Mutating a nanobody against a bacterial BFN domain-containing protein

The target is a bacterial BFN domain-containing protein, or one domain of it: MAVQMELARILIREEYESHILELREVEGDRVFPIVIGPNEAMAIERRLMGKTPPRPQTHELLASVIEQLDARIQSILIRDLQDHTFYASLILERDGKTIQVDSRPSDAIALGVAVEVPIYVSESVLEEVCPPPGSDMDHPPMDMDDSDDQPQ

The starting nanobody, numbered sequentially along its chain, is: QVQLQESGGGLVQPGGSLRLSCAASGLTSSIKQMGWFRQAPGKEREFVAMIKKGGGKTDYADSVKGRFTISRDNGKNTVYLQMDSLKPEDTAVYYCAAAGWITPSGRPESDYDSWGQGTQVTVSS

Structure prediction before any mutation:
Amino acid sequence: MAVQMELARILIREEYESHILELREVEGDRVFPIVIGPNEAMAIERRLMGKTPPRPQTHELLASVIEQLDARIQSILIRDLQDHTFYASLILERDGKTIQVDSRPSDAIALGVAVEVPIYVSESVLEEVCPPPGSDMDHPPMDMDDSDDQPQ
Amino acid sequence: QVQLQESGGGLVQPGGSLRLSCAASGLTSSIKQMGWFRQAPGKEREFVAMIKKGGGKTDYADSVKGRFTISRDNGKNTVYLQMDSLKPEDTAVYYCAAAGWITPSGRPESDYDSWGQGTQVTVSS
């Protein structure tokens, strides 16, 4: 019911306060975008660019806290898409037990990219974001992201 | 749009050296990574080297490790490929490539959206 995906690329849109990450199927051809915030994009960018900040920033601090509590990141699951918002679980292991922590996909990927954990996406999410065969999208829809800070 | 212009190719004897340059123009502030690829006659284009902007992270094909060095001029959107200890099998057209996005590996051709016209390197006695 879940498909293994990988981070294909991150697209920086300097004119906007949002950026795009792109996931692609490891053993298939499906690809979809997620609109992400600048802090999460910069955290992912630092890891992909091989940068080590002189002081731990928020995502480095979170990774250190997880490690210091004797847990490890096992995987990332993007489990749901509701009203154009993606929902993910950061899946941890501690003392042989699995712990699921609610997360934005962007934060989970920023943490998981450093330790190269697998990313899974529920088939139901893929069915919503991947158009029928023969449809192409050259860039992501602007109205799909992982933010839940837009109250109406 | 980004435009790329290679230079520095030519004829060189085995064991010799060349330095290739790739100058970028246009929307150069959007460039996140640059690389070099090569295509020998009758072969598919292959990865040679890559450098990511800002971090200095580099990668090399196994066939050129220790002999080739990719570098970048700070403040200019120019990337260089220093090629030392050249061999006849290095004979190829060398292409510069750039991407306006960041990818995990930077090795596949599909990671790049802009390409130069190429410069010929011939290693022959």

All structures and binding effects here are computed, and none is measured.

Candidate 1 carries Gly54Lys in the binder's CDR2. The starting design, our first reference, has no reliable placement on the target, so Gly54 has no assignable contacts. Would this mutation make binding worse or better?

Prediction: Worse. The variant cannot be placed reliably either, so contacts offer no explanation. The reference stays.

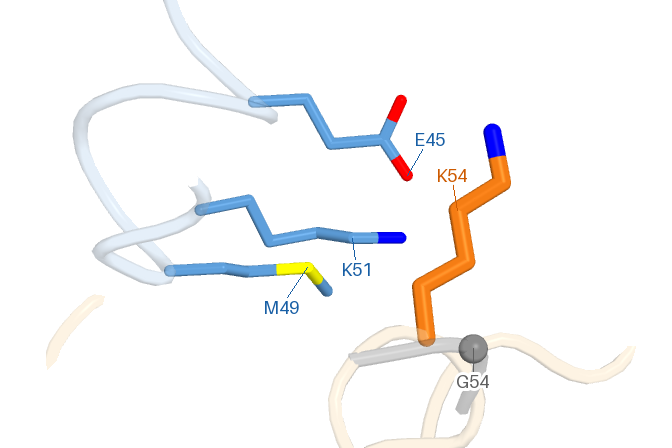
Binder Gly54Lys is shown with target Glu45, Met49 and Lys51, with the old residue gray, the new one orange and the target's residues blue. In every panel, a dashed line is a polar contact in that particular model; only those that persist from model to model count as bonds in the text.

Candidate 2 pairs Lys52Phe in CDR2 with Ser105Arg in CDR3, again with no earlier contacts to go on. Does it bind more tightly or more loosely than the reference?

Prediction: Far more tightly, and it becomes the reference. A defined complex appears, with binder Phe52 against target Met49. Binder Arg105 forms a salt bridge to target Glu6, despite the like charge of target Arg24 nearby. Hydrophobic contact and charge pairing could both help, and neither mutation can be credited alone.

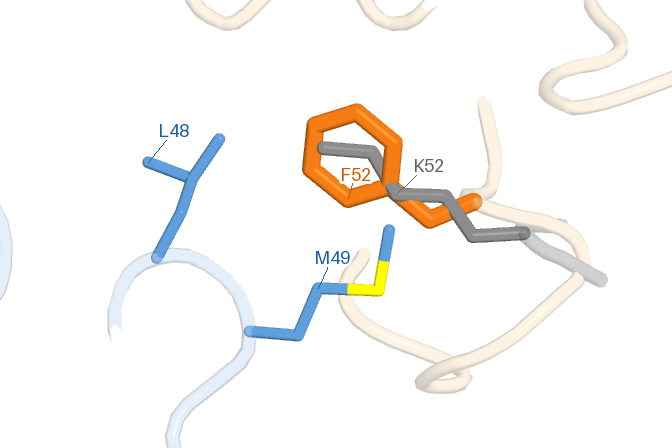
Binder Lys52Phe is shown with target Leu48 and Met49.

Candidate 3 combines Lys57Tyr and Arg105Ser. Binder Lys57 grazes target Leu48 and Glu116, while Arg105 pairs with target Glu6. What is the effect on binding?

Prediction: Strongly negative, and neither mutation is kept. The binder no longer docks convincingly. Losing the salt bridge is a plausible cause, though the bulky tyrosine may contribute.

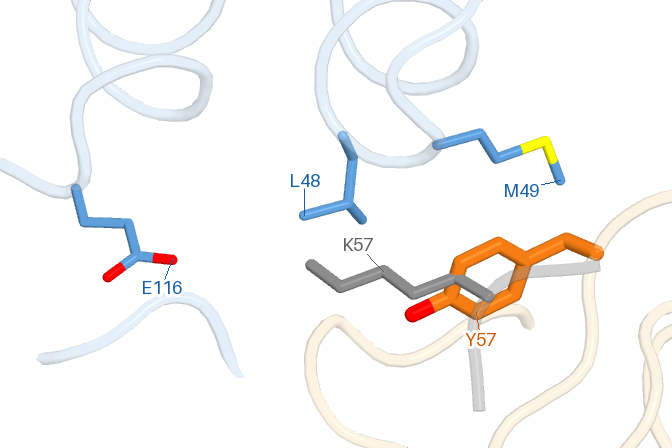
Binder Lys57Tyr is shown with target Leu48, Met49 and Glu116.

Candidate 4 carries Phe52Arg and Thr103Gln. Binder Phe52 rests on target Met49, and Thr103 in CDR3 brushes target Ala8 and Arg9. Would binding be worse or better?

Prediction: Far worse, so the reference stands. No dependable complex emerges. Charged arginine may be a poor substitute for a ring beside methionine, and the longer glutamine may fit badly.

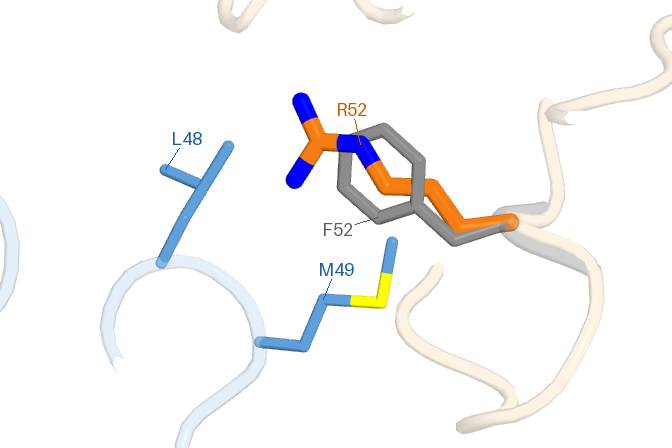
Binder Phe52Arg is laid onto the reference pose beside target Leu48 and Met49.

Candidate 5 carries Lys32Tyr in CDR1. The lysine lies against target Ile12 and forms a salt bridge with target Glu14. Is binding tighter or looser?

Prediction: Tighter, making this the reference. Binder Tyr32 keeps the contact with target Ile12 and hydrogen bonds to Glu14. Its ring probably offers isoleucine a better nonpolar surface, while its hydroxyl still gives the carboxylate a partner.

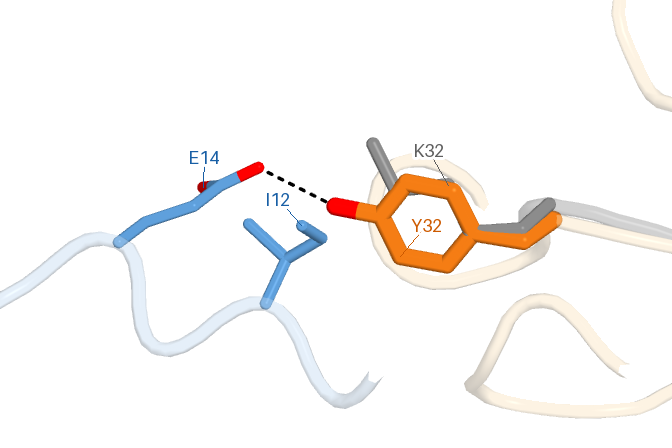
Binder Lys32Tyr is shown with target Ile12 and Glu14.

Candidate 6 combines Tyr32Ser and Ile102Val. Binder Tyr32 engages target Ile12 and Glu14. Binder Ile102, in CDR3, sits against target Ile10 and Glu45, with a backbone-to-backbone hydrogen bond to that Ile10. What is the effect on binding?

Prediction: Strongly negative, and both are dropped. The binder's placement becomes uncertain. Both side chains shrink, so lost packing is the likely reason.

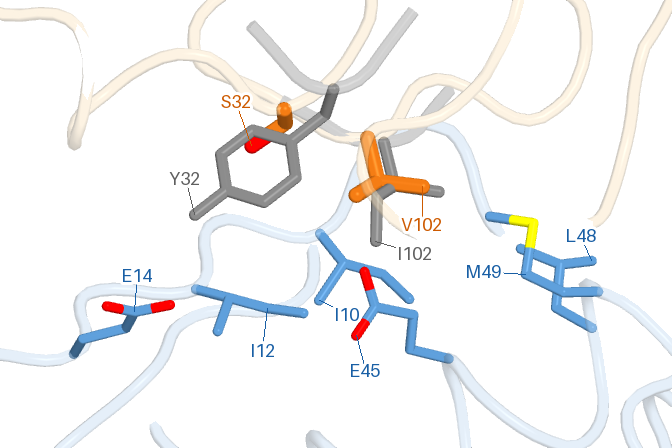
Binder Ile102Val and Tyr32Ser are shown with target Ile10, Ile12, Glu14, Glu45, Leu48 and Met49.

Candidate 7 carries Phe52Tyr and Gly100Tyr. Binder Phe52 contacts target Met49, and Gly100 in CDR3 just reaches target Leu11. Would these mutations make binding worse or better?

Prediction: Far worse, leaving the reference unchanged. Both tyrosines keep the old contacts, but two hydrogen bonds vanish: binder Tyr32 to target Glu14, and binder Thr103 to the backbone of target Ala8. Added bulk or lost glycine flexibility may shift the loops.

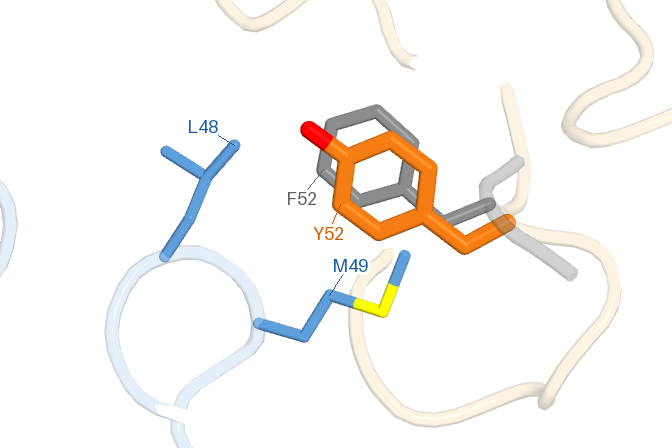
Binder Phe52Tyr is shown with target Leu48 and Met49.

Candidate 8 pairs Phe52Lys with Arg105Tyr. Binder Phe52 lies on target Met49, while Arg105 both presses against target Glu6 and pairs with its charge. Is binding tighter or looser?

Prediction: Far looser, and neither is retained. No clear binding mode remains, perhaps because an aromatic contact and a salt bridge are removed together.

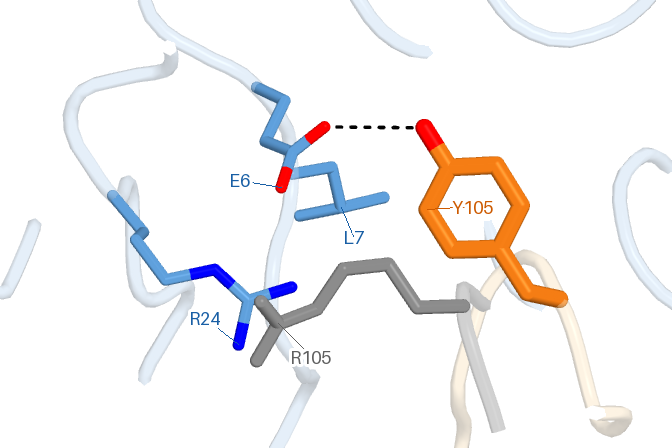
Binder Arg105Tyr is shown with target Glu6, Leu7 and Arg24.

Candidate 9 carries Trp101His and Arg105Thr in CDR3. Binder Trp101 lies across target Arg9 and Leu11, and Arg105 pairs with target Glu6. What is the effect on binding?

Prediction: Strongly negative, so the reference holds. The complex is no longer well defined. Histidine offers less nonpolar surface than tryptophan, and threonine cannot form a salt bridge; either could matter.

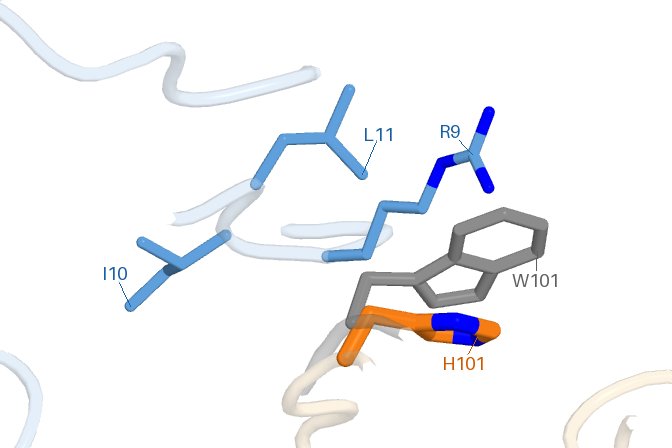
Binder Trp101His is shown with target Arg9, Ile10 and Leu11.

Candidate 10 combines Phe52Arg and Lys57Ala. Binder Phe52 touches target Met49, and Lys57 now hydrogen bonds to the backbone of target Leu48. Would binding be worse or better?

Prediction: Far worse, and both are discarded. Docking becomes unreliable. Without the ring and the lysine's amino group, CDR2 probably loses its footing on this target helix.

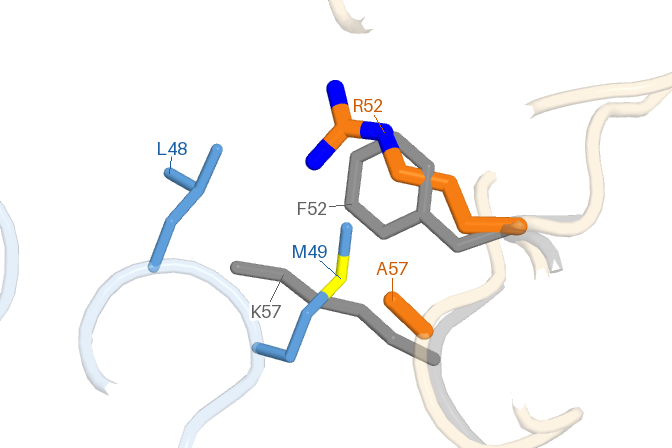
Binder Phe52Arg and Lys57Ala are laid onto the reference pose beside target Leu48 and Met49.

Candidate 11 pairs Gly54Lys with Pro108Ser in CDR3. Neither original residue touches the target consistently. Does this variant bind more tightly or more loosely?

Prediction: More tightly, and it becomes the reference. Binder Lys54 skims target Glu45 and Met49, Ser108 makes no lasting contact, and binder Lys57 gains packing against target Met49. The loops may settle differently. Gly54Lys alone is unfavorable in the starting design, so the gain could reflect its new context, Pro108Ser or both.

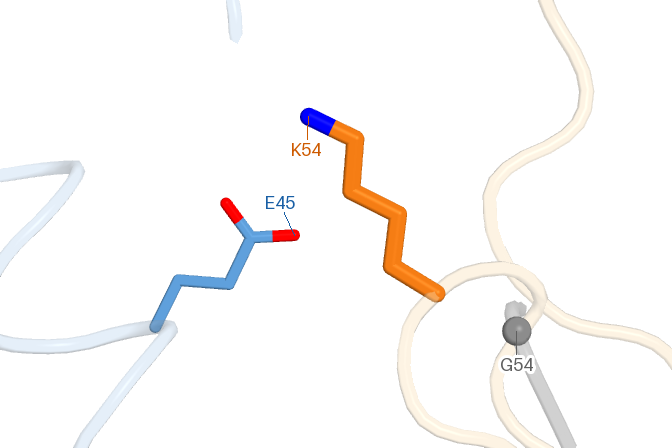
Binder Gly54Lys is shown with target Glu45.

Candidate 12 carries Gly55Phe and Ile102Ala. Binder Gly55 in CDR2 lightly touches target Lys51, and Ile102 fits against target Ile10 and Glu45. What is the effect on binding?

Prediction: Strongly negative, and neither is kept. The binder finds no convincing position. Alanine can still make backbone hydrogen bonds, so lost side-chain packing or crowding by phenylalanine seems the likelier cause.

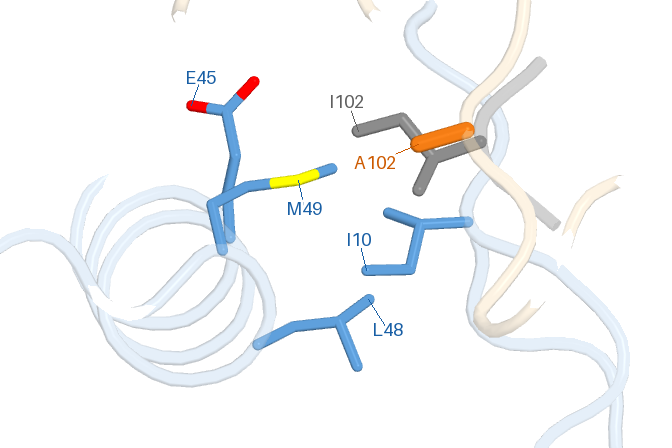
Binder Ile102Ala is shown with target Ile10, Glu45, Leu48 and Met49.

Candidate 13 combines Tyr32Asn and Gly55Ser. Binder Tyr32 contacts target Ile12 and Glu14, and Gly55 grazes target Lys51. Would binding be worse or better?

Prediction: Far worse, so the reference stays. Binder Asn32 scarcely reaches target Ile12, while Ser55 settles against target Met49. Binder Trp101, Ile102 and Thr103 gain packing with target Ile10, Ile12 and Arg9, respectively. However, binder Thr103 and Ser110 lose hydrogen bonds to target Ala8 and Arg9, and binder Asp111 loses its salt bridge to target Arg24. The extra packing apparently cannot replace these polar links and the tyrosine's contacts.

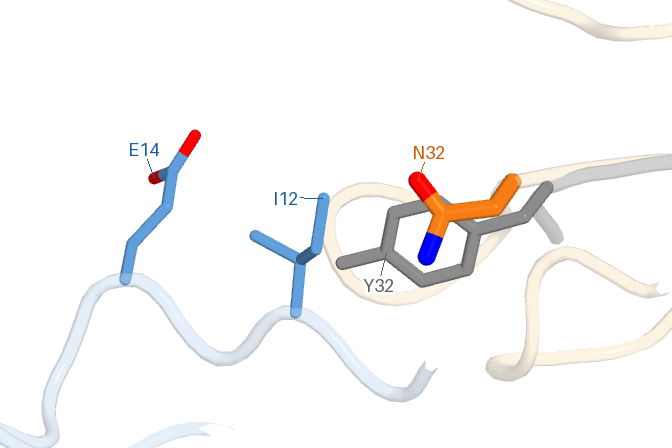
Binder Tyr32Asn is shown with target Ile12 and Glu14.

Candidate 14 carries Ile102Lys and Pro104Gly. Binder Ile102 meets target Ile10 and Glu45, while Pro104 nestles against target Leu7 and Leu48. Is binding tighter or looser?

Prediction: Far looser, and both are dropped. No trustworthy placement survives. Lysine may put charge against a partly nonpolar surface, while glycine gives up proline's packing and rigidity.

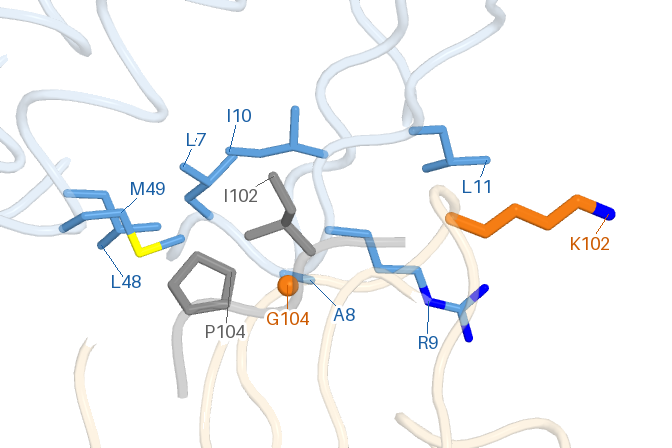
Binder Ile102Lys and Pro104Gly are laid onto the reference pose beside target Leu7 through Leu11, Leu48 and Met49.

Candidate 15 carries Lys54Tyr. Binder Lys54 makes only glancing contact with target Glu45 and Met49. What is the effect on binding?

Prediction: Strongly negative, leaving the reference in place. Binder Tyr54 leans on target Lys51, but binder Lys57 loses its hydrogen bond to target Leu48 and its packing with Met49. The bond from binder Ser110 to target Arg9 also disappears. The ring may draw the binder out of alignment, and the positive charge near target Glu45 may be missed.

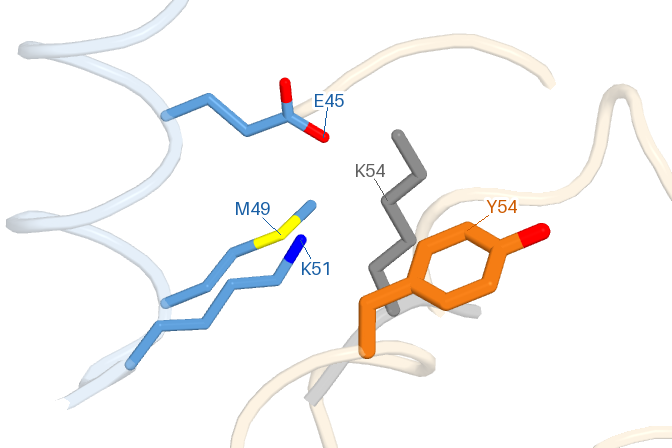
Binder Lys54Tyr is shown with target Glu45, Met49 and Lys51.

Candidate 16 combines Phe52Lys and Lys54Gly. Binder Phe52 now rests on target Leu48 and Met49, and Lys54 skims target Glu45 and Met49. Would binding be worse or better?

Prediction: Far worse, and neither is kept. Binder Lys52 lies against target Met49 and hydrogen bonds to the Leu48 backbone. Binder Gly54 has no consistent contact, and Ser110 loses its bond to target Arg9. Lysine probably covers the helix less well than a ring, though the glycine may share responsibility.

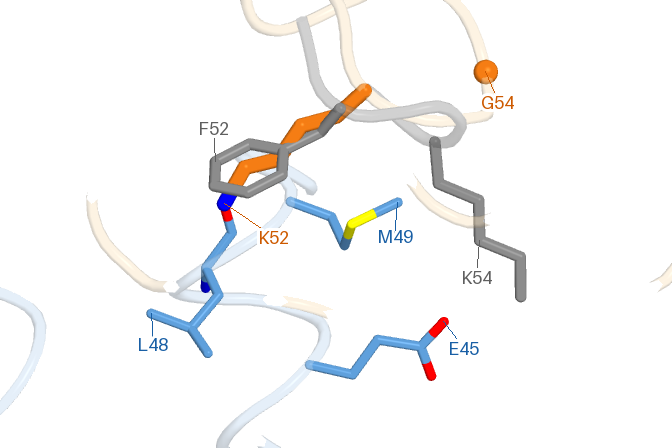
Binder Phe52Lys and Lys54Gly are shown with target Glu45, Leu48 and Met49.

The best design is candidate 11, carrying Lys32Tyr, Lys52Phe, Gly54Lys, Ser105Arg and Pro108Ser. It is predicted to bind far better than the start, with moderate confidence in the modelled interface. Its sequence is: QVQLQESGGGLVQPGGSLRLSCAASGLTSSIYQMGWFRQAPGKEREFVAMIFKKGGKTDYADSVKGRFTISRDNGKNTVYLQMDSLKPEDTAVYYCAAAGWITPRGRSESDYDSWGQGTQVTVSS

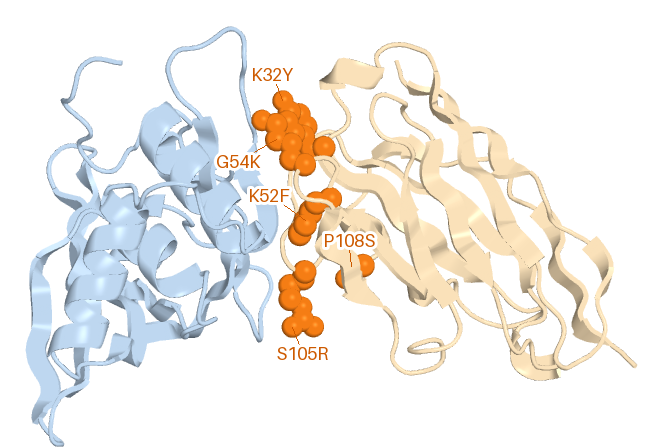
The final complex shows the target in pale blue and the binder in pale orange, with side chains that differ from the start as orange spheres.

The predictions favor a CDR3 that follows the target's strand, combining nonpolar side chains with polar links. Large, aromatic Trp101 covers target Arg9 and Leu11, branched Ile102 meets target Ile10 and Glu45, and rigid Pro104 contacts target Leu7 and Leu48. Hydrogen bonds involving backbone atoms join binder Ile102, Thr103 and Ser110 to target Ile10, Ala8 and Arg9, respectively, while acidic Asp111 pairs with target Arg24.

Around that loop, they favor tyrosine at binder position 32 for target Ile12 and Glu14, phenylalanine at 52 for target Leu48 and Met49, and lysines at 54 and 57 beside the helix. Binder Arg105 also appears worth keeping, although it is never changed alone and its salt bridge is not among the final design's main contacts.

The predictions disfavor tyrosine at binder position 54. With less certainty, because the mutations come in pairs, they also disfavor smaller side chains at 32, 101, 102 and 104, positive charge at 52 or 102, and replacing the glycines at 55 and 100. New packing is not expected to help when it costs the existing hydrogen bonds.